# Fitting a minibinder to the sheet and helix of CptA

The surface in question on CptA, a toxin from Pseudidiomarina, is a patch of beta strands bordered by loops and a helix. Here an 80-residue minibinder is mutated step by step against this target.

The target sequence: MWQLVVCPWPWLRQPNQLWGIDTHQGRWVQLTDFDQLTWQVHPLSWVTPWGALVMLERAGQPRRWLWLPRSWLGDGQYRRLARWLLRWRQYGRLRISG

The starting binder: DLFRIALRLVRAYNEALRAGSDISAAEGTRLAARRLESVPGLSPRDRARVLRFVANAARAIERLRKSGGNDIDLIMIHPQ

Co-folded model of the target and the binder:
């Protein structure tokens, strides 16, 4: 009876999302989320021509992977994001100790 | 739609902060309310929804700036 759940299959349940991004310290917050938790972006994010896979960390929470398709962001936003992610990989603080 | 209106208002607040304005989240929300008064075709319920979103987002941006984030950027994901 999955119809009764109005089922949020991932691409049917992907709502509009707005993220606030501190580019200096690599901290992201989902502004559309009621909790508005701050996540640390891991430097080993993955950038492709079709999208970016961003790894988000927060103490006491499981690692979160966020897939950001280029088609959903639009070319302008995606290029800016990809450029930042590539710089973050190079210049981001090493957060993993041991 | 309502999300795009809300996004424009939140983006305007963030851009004012990036330009050096000293606007609190509460003041930013009040300015957004004034701008919403000029938008035709919005029900009072829809206006309240947009303003709640803007207030929540502005507070989050304000918190992020106070914790050391001076250059806050906004990314919208719209999977239509």
């Amino acid at each position: 009876m999955w119809q009764l759940v109005v089922c949020p299959w991932p691409w049917l349940r992907q709502p509009n999302q707005l993220w606030g991004i501190d580019t200096h310290q690599g901290r992201w917050v989902q502004l559309t989320d009621f909790d508005q938790l701050t996540w640390q972006v891991h430097p080993l994010s993955w950038v492709t021509p079709w999208g970016a896979l961003v790894m988000l960390e927060r103490a006491g929470q499981p690692r979160r992977w966020l897939w950001l398709p280029r088609s959903w962001l639009g070319d302008g936003q995606y290029r800016r994001l990809a450029r930042w992610l590539l710089r973050w990989r190079q210049y981001g603080r090493l957060r993993i100790s041991g | 739609d309502l999300f795009r209106i809300a996004l424009r208002l939140v983006r305007a607040y963030n851009e004012a902060l990036r330009a050096g304005s000293d606007i609190s989240a509460a003041e930013g929300t009040r300015l957004a309310a004034r701008r919403l008064e000029s938008v035709p075709g919005l029900s009072p319920r829809d206006r309240a929804r947009v303003l709640r979103f803007v207030a929540n987002a502005a507070r989050a941006i304000e918190r992020l700036r106070k914790s050391g984030g001076n250059d806050i950027d906004l990314i919208m994901i719209h999977p239509q």

Every structure and every change in binding below comes from a computer prediction, with nothing measured. Each mutant is made from the best design so far, called the baseline. At first, the model cannot place the binder reliably on CptA.

## The binder's strand and its neighbours

What is the expected outcome of D73V/I75A, two mutations in the binder's strand, whose contacts are still undefined? Binding is probably unchanged. Removing a charge and trimming a hydrophobic side chain leave the placement uncertain, and the baseline stands.

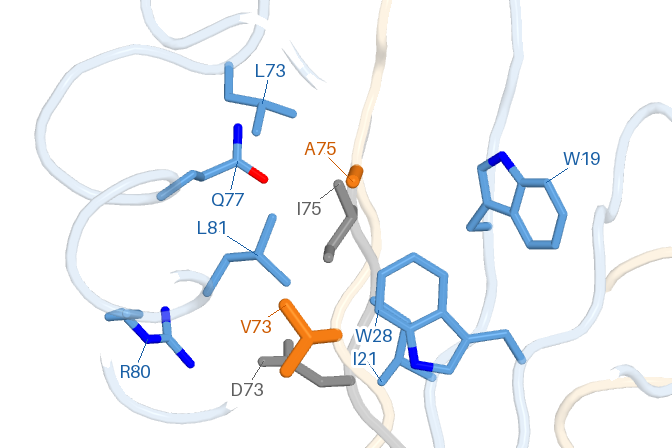
D73V/I75A near target Trp19, Ile21 and Trp28, with old side chains in gray, new ones in orange and target residues in blue. Throughout, dashed lines are the polar contacts of just the one model drawn; a bond that most other predictions lack is treated as absent in the text.

Would F53M/I75V, in the binder's third helix and strand, disrupt binding? No, predicted binding looks undisturbed. Neither version docks convincingly, so there are no contacts to compare, and the pair is dropped.

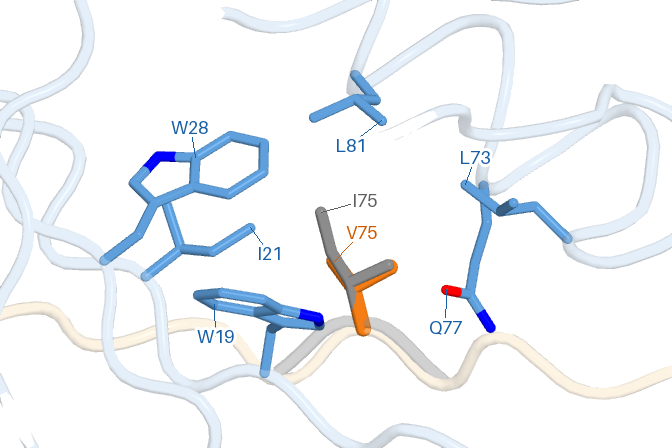
I75V with target Trp19, Ile21, Trp28 and Leu73.

What happens when the binder carries H78V, in the loop after its strand? Binding probably stays level. The valine grazes target Asn16 and Trp72, apparently too lightly to matter, and histidine stays.

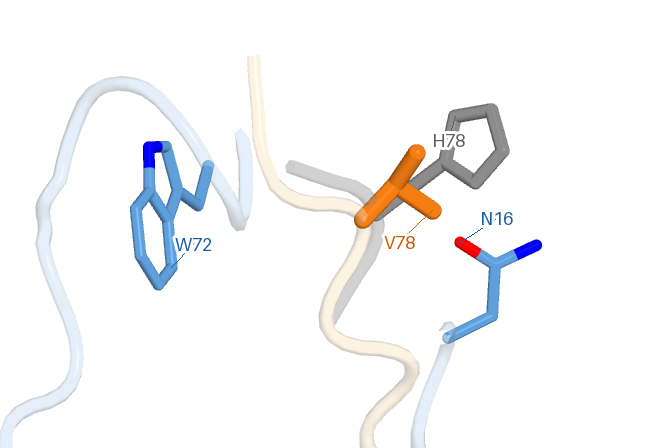
H78V beside target Asn16 and Trp72.

What should we expect from P79V, which replaces the rigid proline next door? Probably much the same binding. The binder still has no dependable position, and the mutation is set aside.

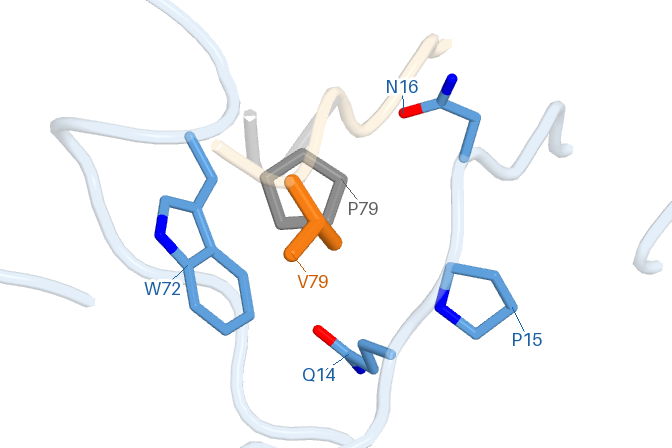
P79V near target Gln14, Pro15, Asn16 and Trp72.

Would R63M, which takes a positive charge off the binder's third helix, disrupt binding? Yes, predicted binding weakens, so arginine stays. With neither version reliably placed, contacts cannot explain the loss.

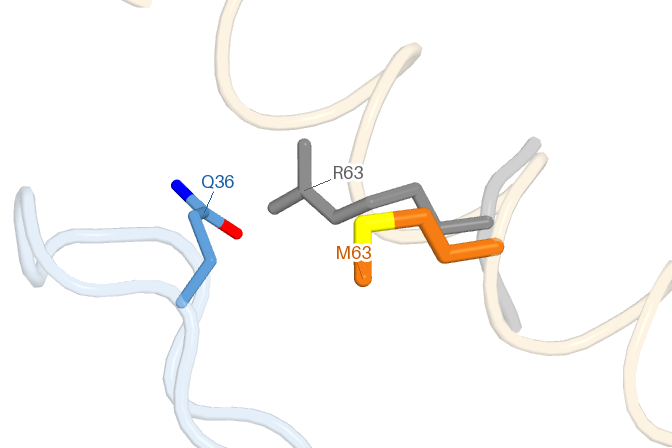
R63M beside target Gln36.

What happens with I72K, which puts a charge in place of a hydrophobic residue in the loop before the binder's strand? Binding probably deteriorates. The placement remains unresolved, as does the cause, and isoleucine is retained.

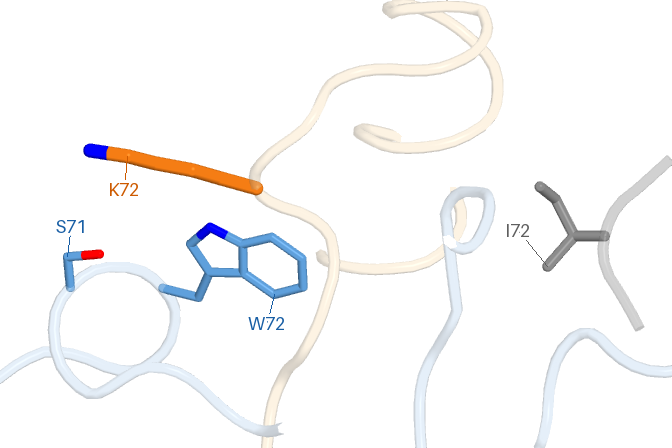
I72K near target Ser71 and Trp72, with the old binder laid onto the new pose.

What is the expected outcome of A57S, which adds a hydroxyl to a third-helix residue with no established partner? Probably far stronger binding, and this mutant becomes the baseline. The binder now has a defined position, with Ser57 against target Leu31. A small side chain seems to suit this close approach, but alanine is small too, and the contact does not explain why serine does so much better.

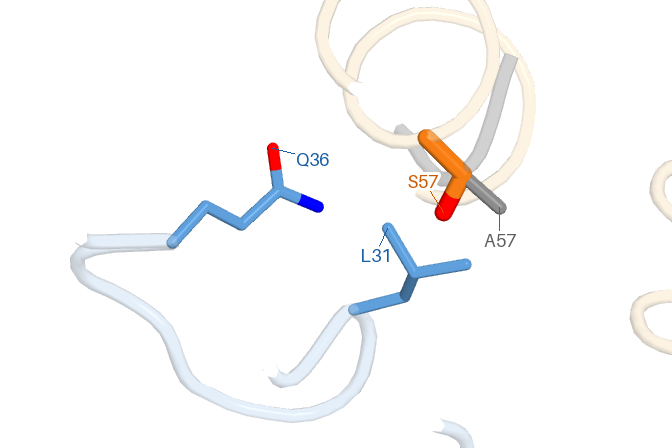
A57S with target Leu31 and Gln36.

## Around target Ile21, Val29 and Leu31

Would D73V disrupt binding, given that binder Asp73 shares a backbone hydrogen bond with target Ile21? No, modelled binding is about the same, and aspartate stays. Valine keeps the bond, which needs no side-chain atoms. Elsewhere, binder Met76 meets target Asn16, while binder Gly68 loses a backbone hydrogen bond to target His24.

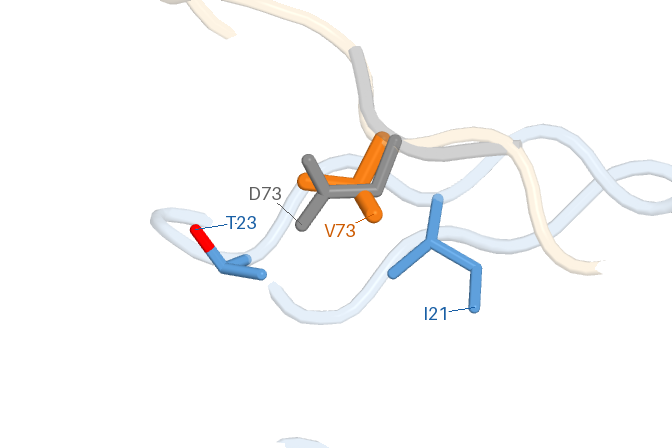
D73V beside target Ile21 and Thr23.

What happens when the binder carries A60N, where the third helix rests an alanine on target Val29? Binding probably deteriorates sharply, and the mutant is discarded. The model can no longer settle on a placement. Asparagine is larger and polar, so it may crowd the valine or bury an amide without hydrogen-bond partners.

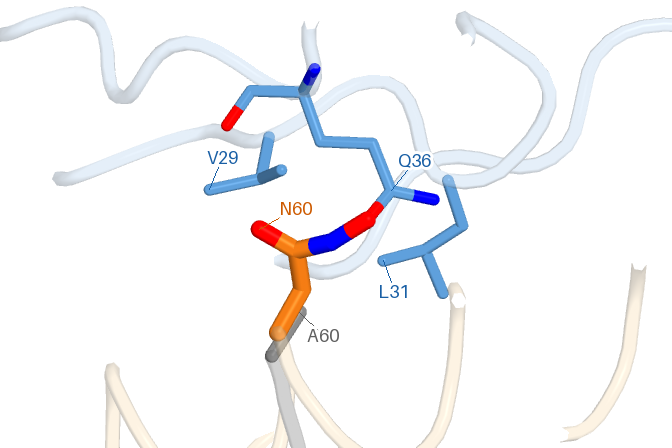
A60N with target Val29, Leu31 and Gln36.

What is the expected outcome of F3N/D73I, which changes both the strand residue paired with target Ile21 and a first-helix phenylalanine touching target Asn16 and Thr32? Probably diminished binding, so neither is kept. Binder Ile73 preserves the backbone bond and packs against target Ile21 and Thr23, but Asn3 finds no lasting partner. Binder Phe53 and Ile61 also leave target Leu31, although binder Ser67 gains hydrogen bonds to target Arg27. Losing the aromatic ring may loosen the helices' grip, but the pair does not isolate it.

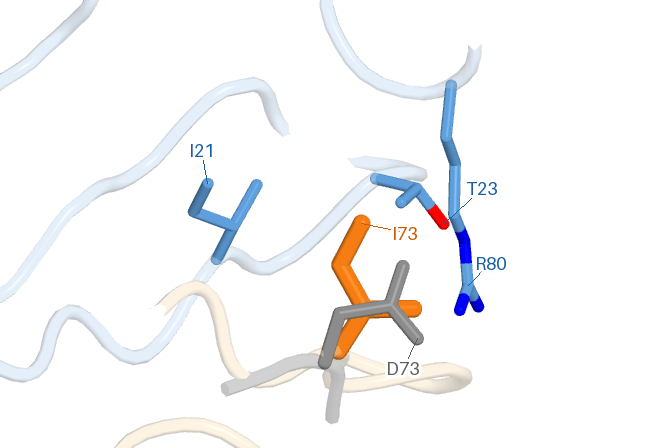
D73I near target Ile21, Thr23 and Arg80.

Would L64F disrupt binding, replacing a third-helix leucine that lies against target Arg27? Yes, predicted binding falls steeply, and the baseline holds. The binder loses its defined position, perhaps because a broad, rigid ring cannot fit between helix and sheet.

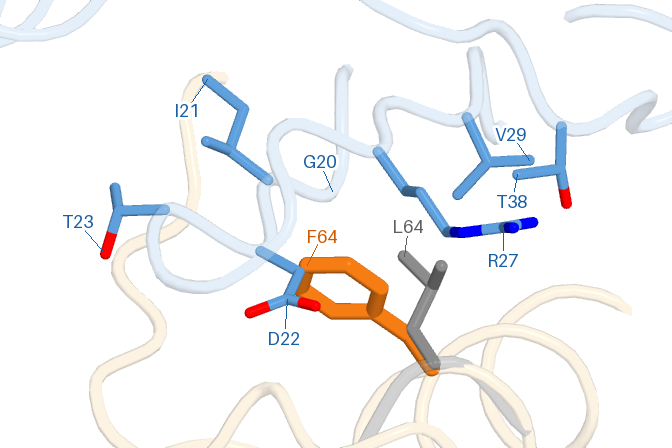
L64F laid onto the earlier design's pose, near target Gly20, Ile21, Arg27 and Val29.

What happens with N56Y/R63G, at two third-helix positions that only brush target Gln36? Binding probably becomes much weaker, and both are rejected. Binder Tyr56 and Phe53 reach target Trp9, while Gly63 makes no stable contact. Binder Ile72 leaves target Ile21, and the bond to target His24 goes. Tyrosine may shift the binder, or glycine may destabilize the helix.

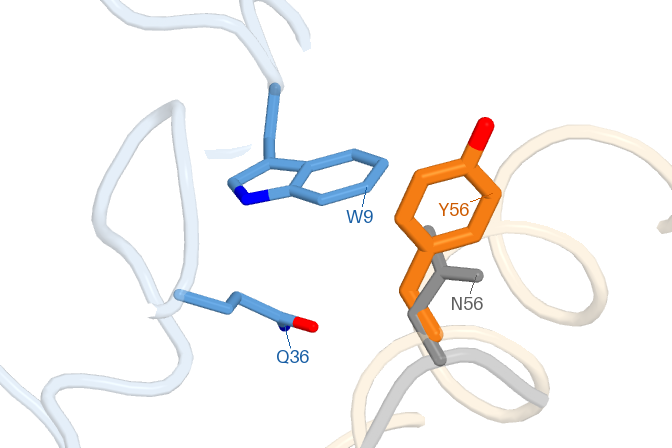
N56Y with target Trp9 and Gln36.

What should we expect from S57T/S67N, where one helix serine sits against target Leu31 and the other skims target Gln25? Probably greatly diminished binding, so both serines stay. The placement becomes uncertain again. Threonine's extra methyl may crowd Leu31, though the asparagine could also be responsible.

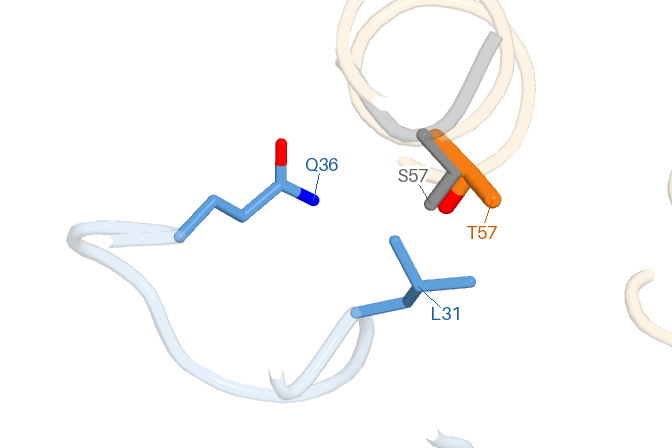
S57T beside target Leu31 and Gln36.

Would L64M/D73E disrupt binding, changing the leucine on target Arg27 and the aspartate paired with target Ile21? No, it enhances predicted binding, and both mutations join the baseline. Binder Met64 touches target Val29 as well as Arg27. Binder Glu73 keeps the backbone bond and forms a salt bridge with target Arg80. The His24 bond is lost, but new contacts appear at target Leu18, Asp22 and Gln77. Flexible methionine may fit where phenylalanine cannot, and glutamate reaches farther than aspartate; either could account for the gain.

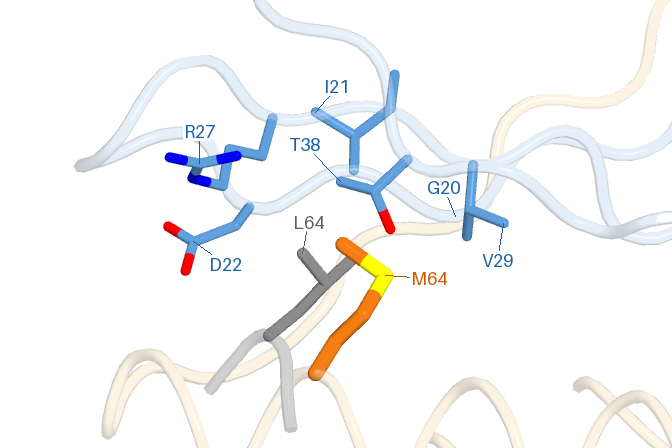
L64M among target Gly20, Ile21, Arg27 and Val29.

## Between the target's edge strand and helix

What happens with I77V, at a strand residue that pairs with the backbone of target Gln17 and packs against Gln17, Trp19, Leu68, Trp72 and Leu73? Binding probably improves, and valine is carried forward. It keeps all of these except the Trp19 contact. Removing one carbon may relieve crowding, although the contacts alone do not show why it helps.

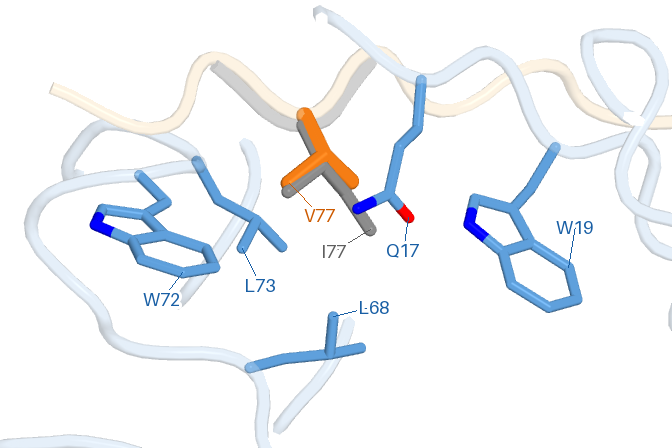
I77V among target Gln17, Trp19, Leu68, Trp72 and Leu73.

What is the expected outcome of V50F/I75L, where helix residue Val50 has no regular target contact and strand residue Ile75 pairs with target Trp19 and touches Ile21? Probably improved binding, making this the baseline. Binder Leu75 keeps both interactions and adds target Trp28, Leu73 and Gln77, while Phe50 still has no steady partner. Binder Met64 and Met76 gain packing, and binder Phe3 leaves target Asn16. Leucine's different branching plausibly fills the pocket better, but an indirect effect of Phe50 remains possible. The earlier alanine and valine at position 75 say little, since those binders lack a reliable placement.

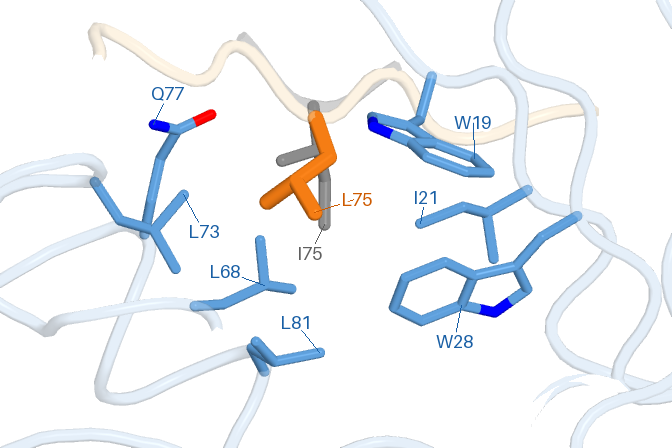
I75L among target Trp19, Ile21, Trp28, Leu73 and Gln77.

Would H78D disrupt binding, when this loop histidine hydrogen-bonds to target Asn16 and shares a backbone bond with target Trp72? No, predicted binding looks undisturbed, though with no clear gain the histidine stays. Aspartate keeps only the backbone bond, suggesting that the link to Asn16 matters little.

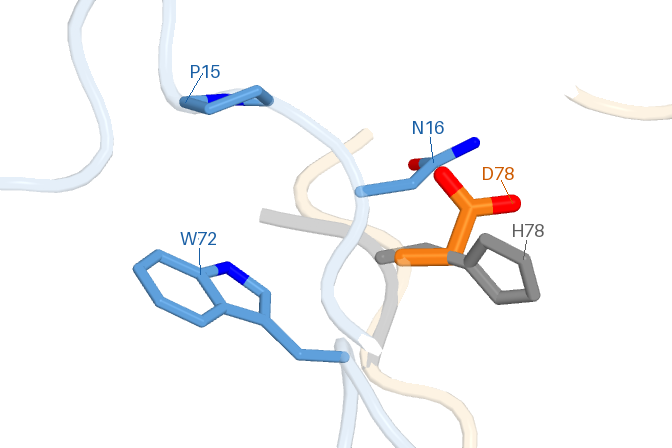
H78D near target Pro15, Asn16 and Trp72.

## The whole interface

The best design carries V50F/A57S/L64M/D73E/I75L/I77V. It has a confidently modelled interface and is predicted to bind far better than the start.

Its sequence: DLFRIALRLVRAYNEALRAGSDISAAEGTRLAARRLESVPGLSPRDRARFLRFVANSARAIERMRKSGGNDIELLMVHPQ

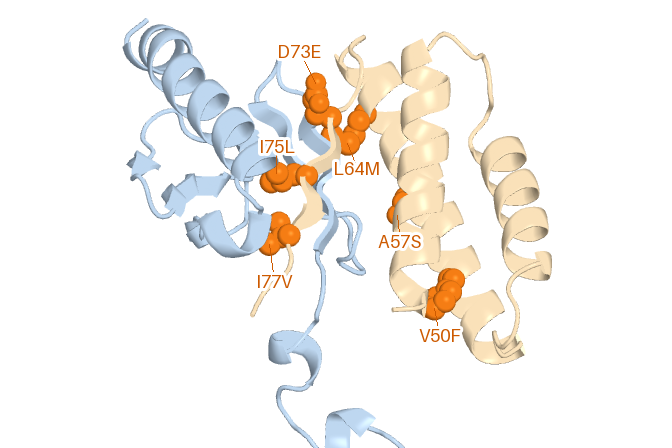
The final complex, with the target in pale blue, the binder in pale orange and side chains that differ from the start as orange spheres.

The predictions favor a binder that extends CptA's sheet. Binder positions 73, 75 and 77 pair through their backbones with target Ile21, Trp19 and Gln17, and position 78 adds a backbone bond to target Trp72. Aliphatic side chains fill the space toward the target's helix: leucine at 75 and valine, in preference to isoleucine, at 77. Positions 73 and 78 look more forgiving, and even the Glu73 salt bridge is absent from the final model. In the preceding loop, binder Asn70 hydrogen-bonds to target Asp22, and Ile72, favored over lysine, lies along the target's strand.

The binder's helices cover the sheet's face. Its Phe3 meets target Thr32, its Leu7 and Val10 cover target Leu18, and its Phe53, Ser57 and Ile61 surround target Leu31. Here the predictions favor serine at 57, a small alanine at 60 and a flexible hydrophobic chain such as methionine at 64. They argue against asparagine at 60, methionine at 63 and phenylalanine at 64. Less directly, because the evidence comes from paired mutations, they also discourage removing the ring at 3 or adding bulk at 56 and 57.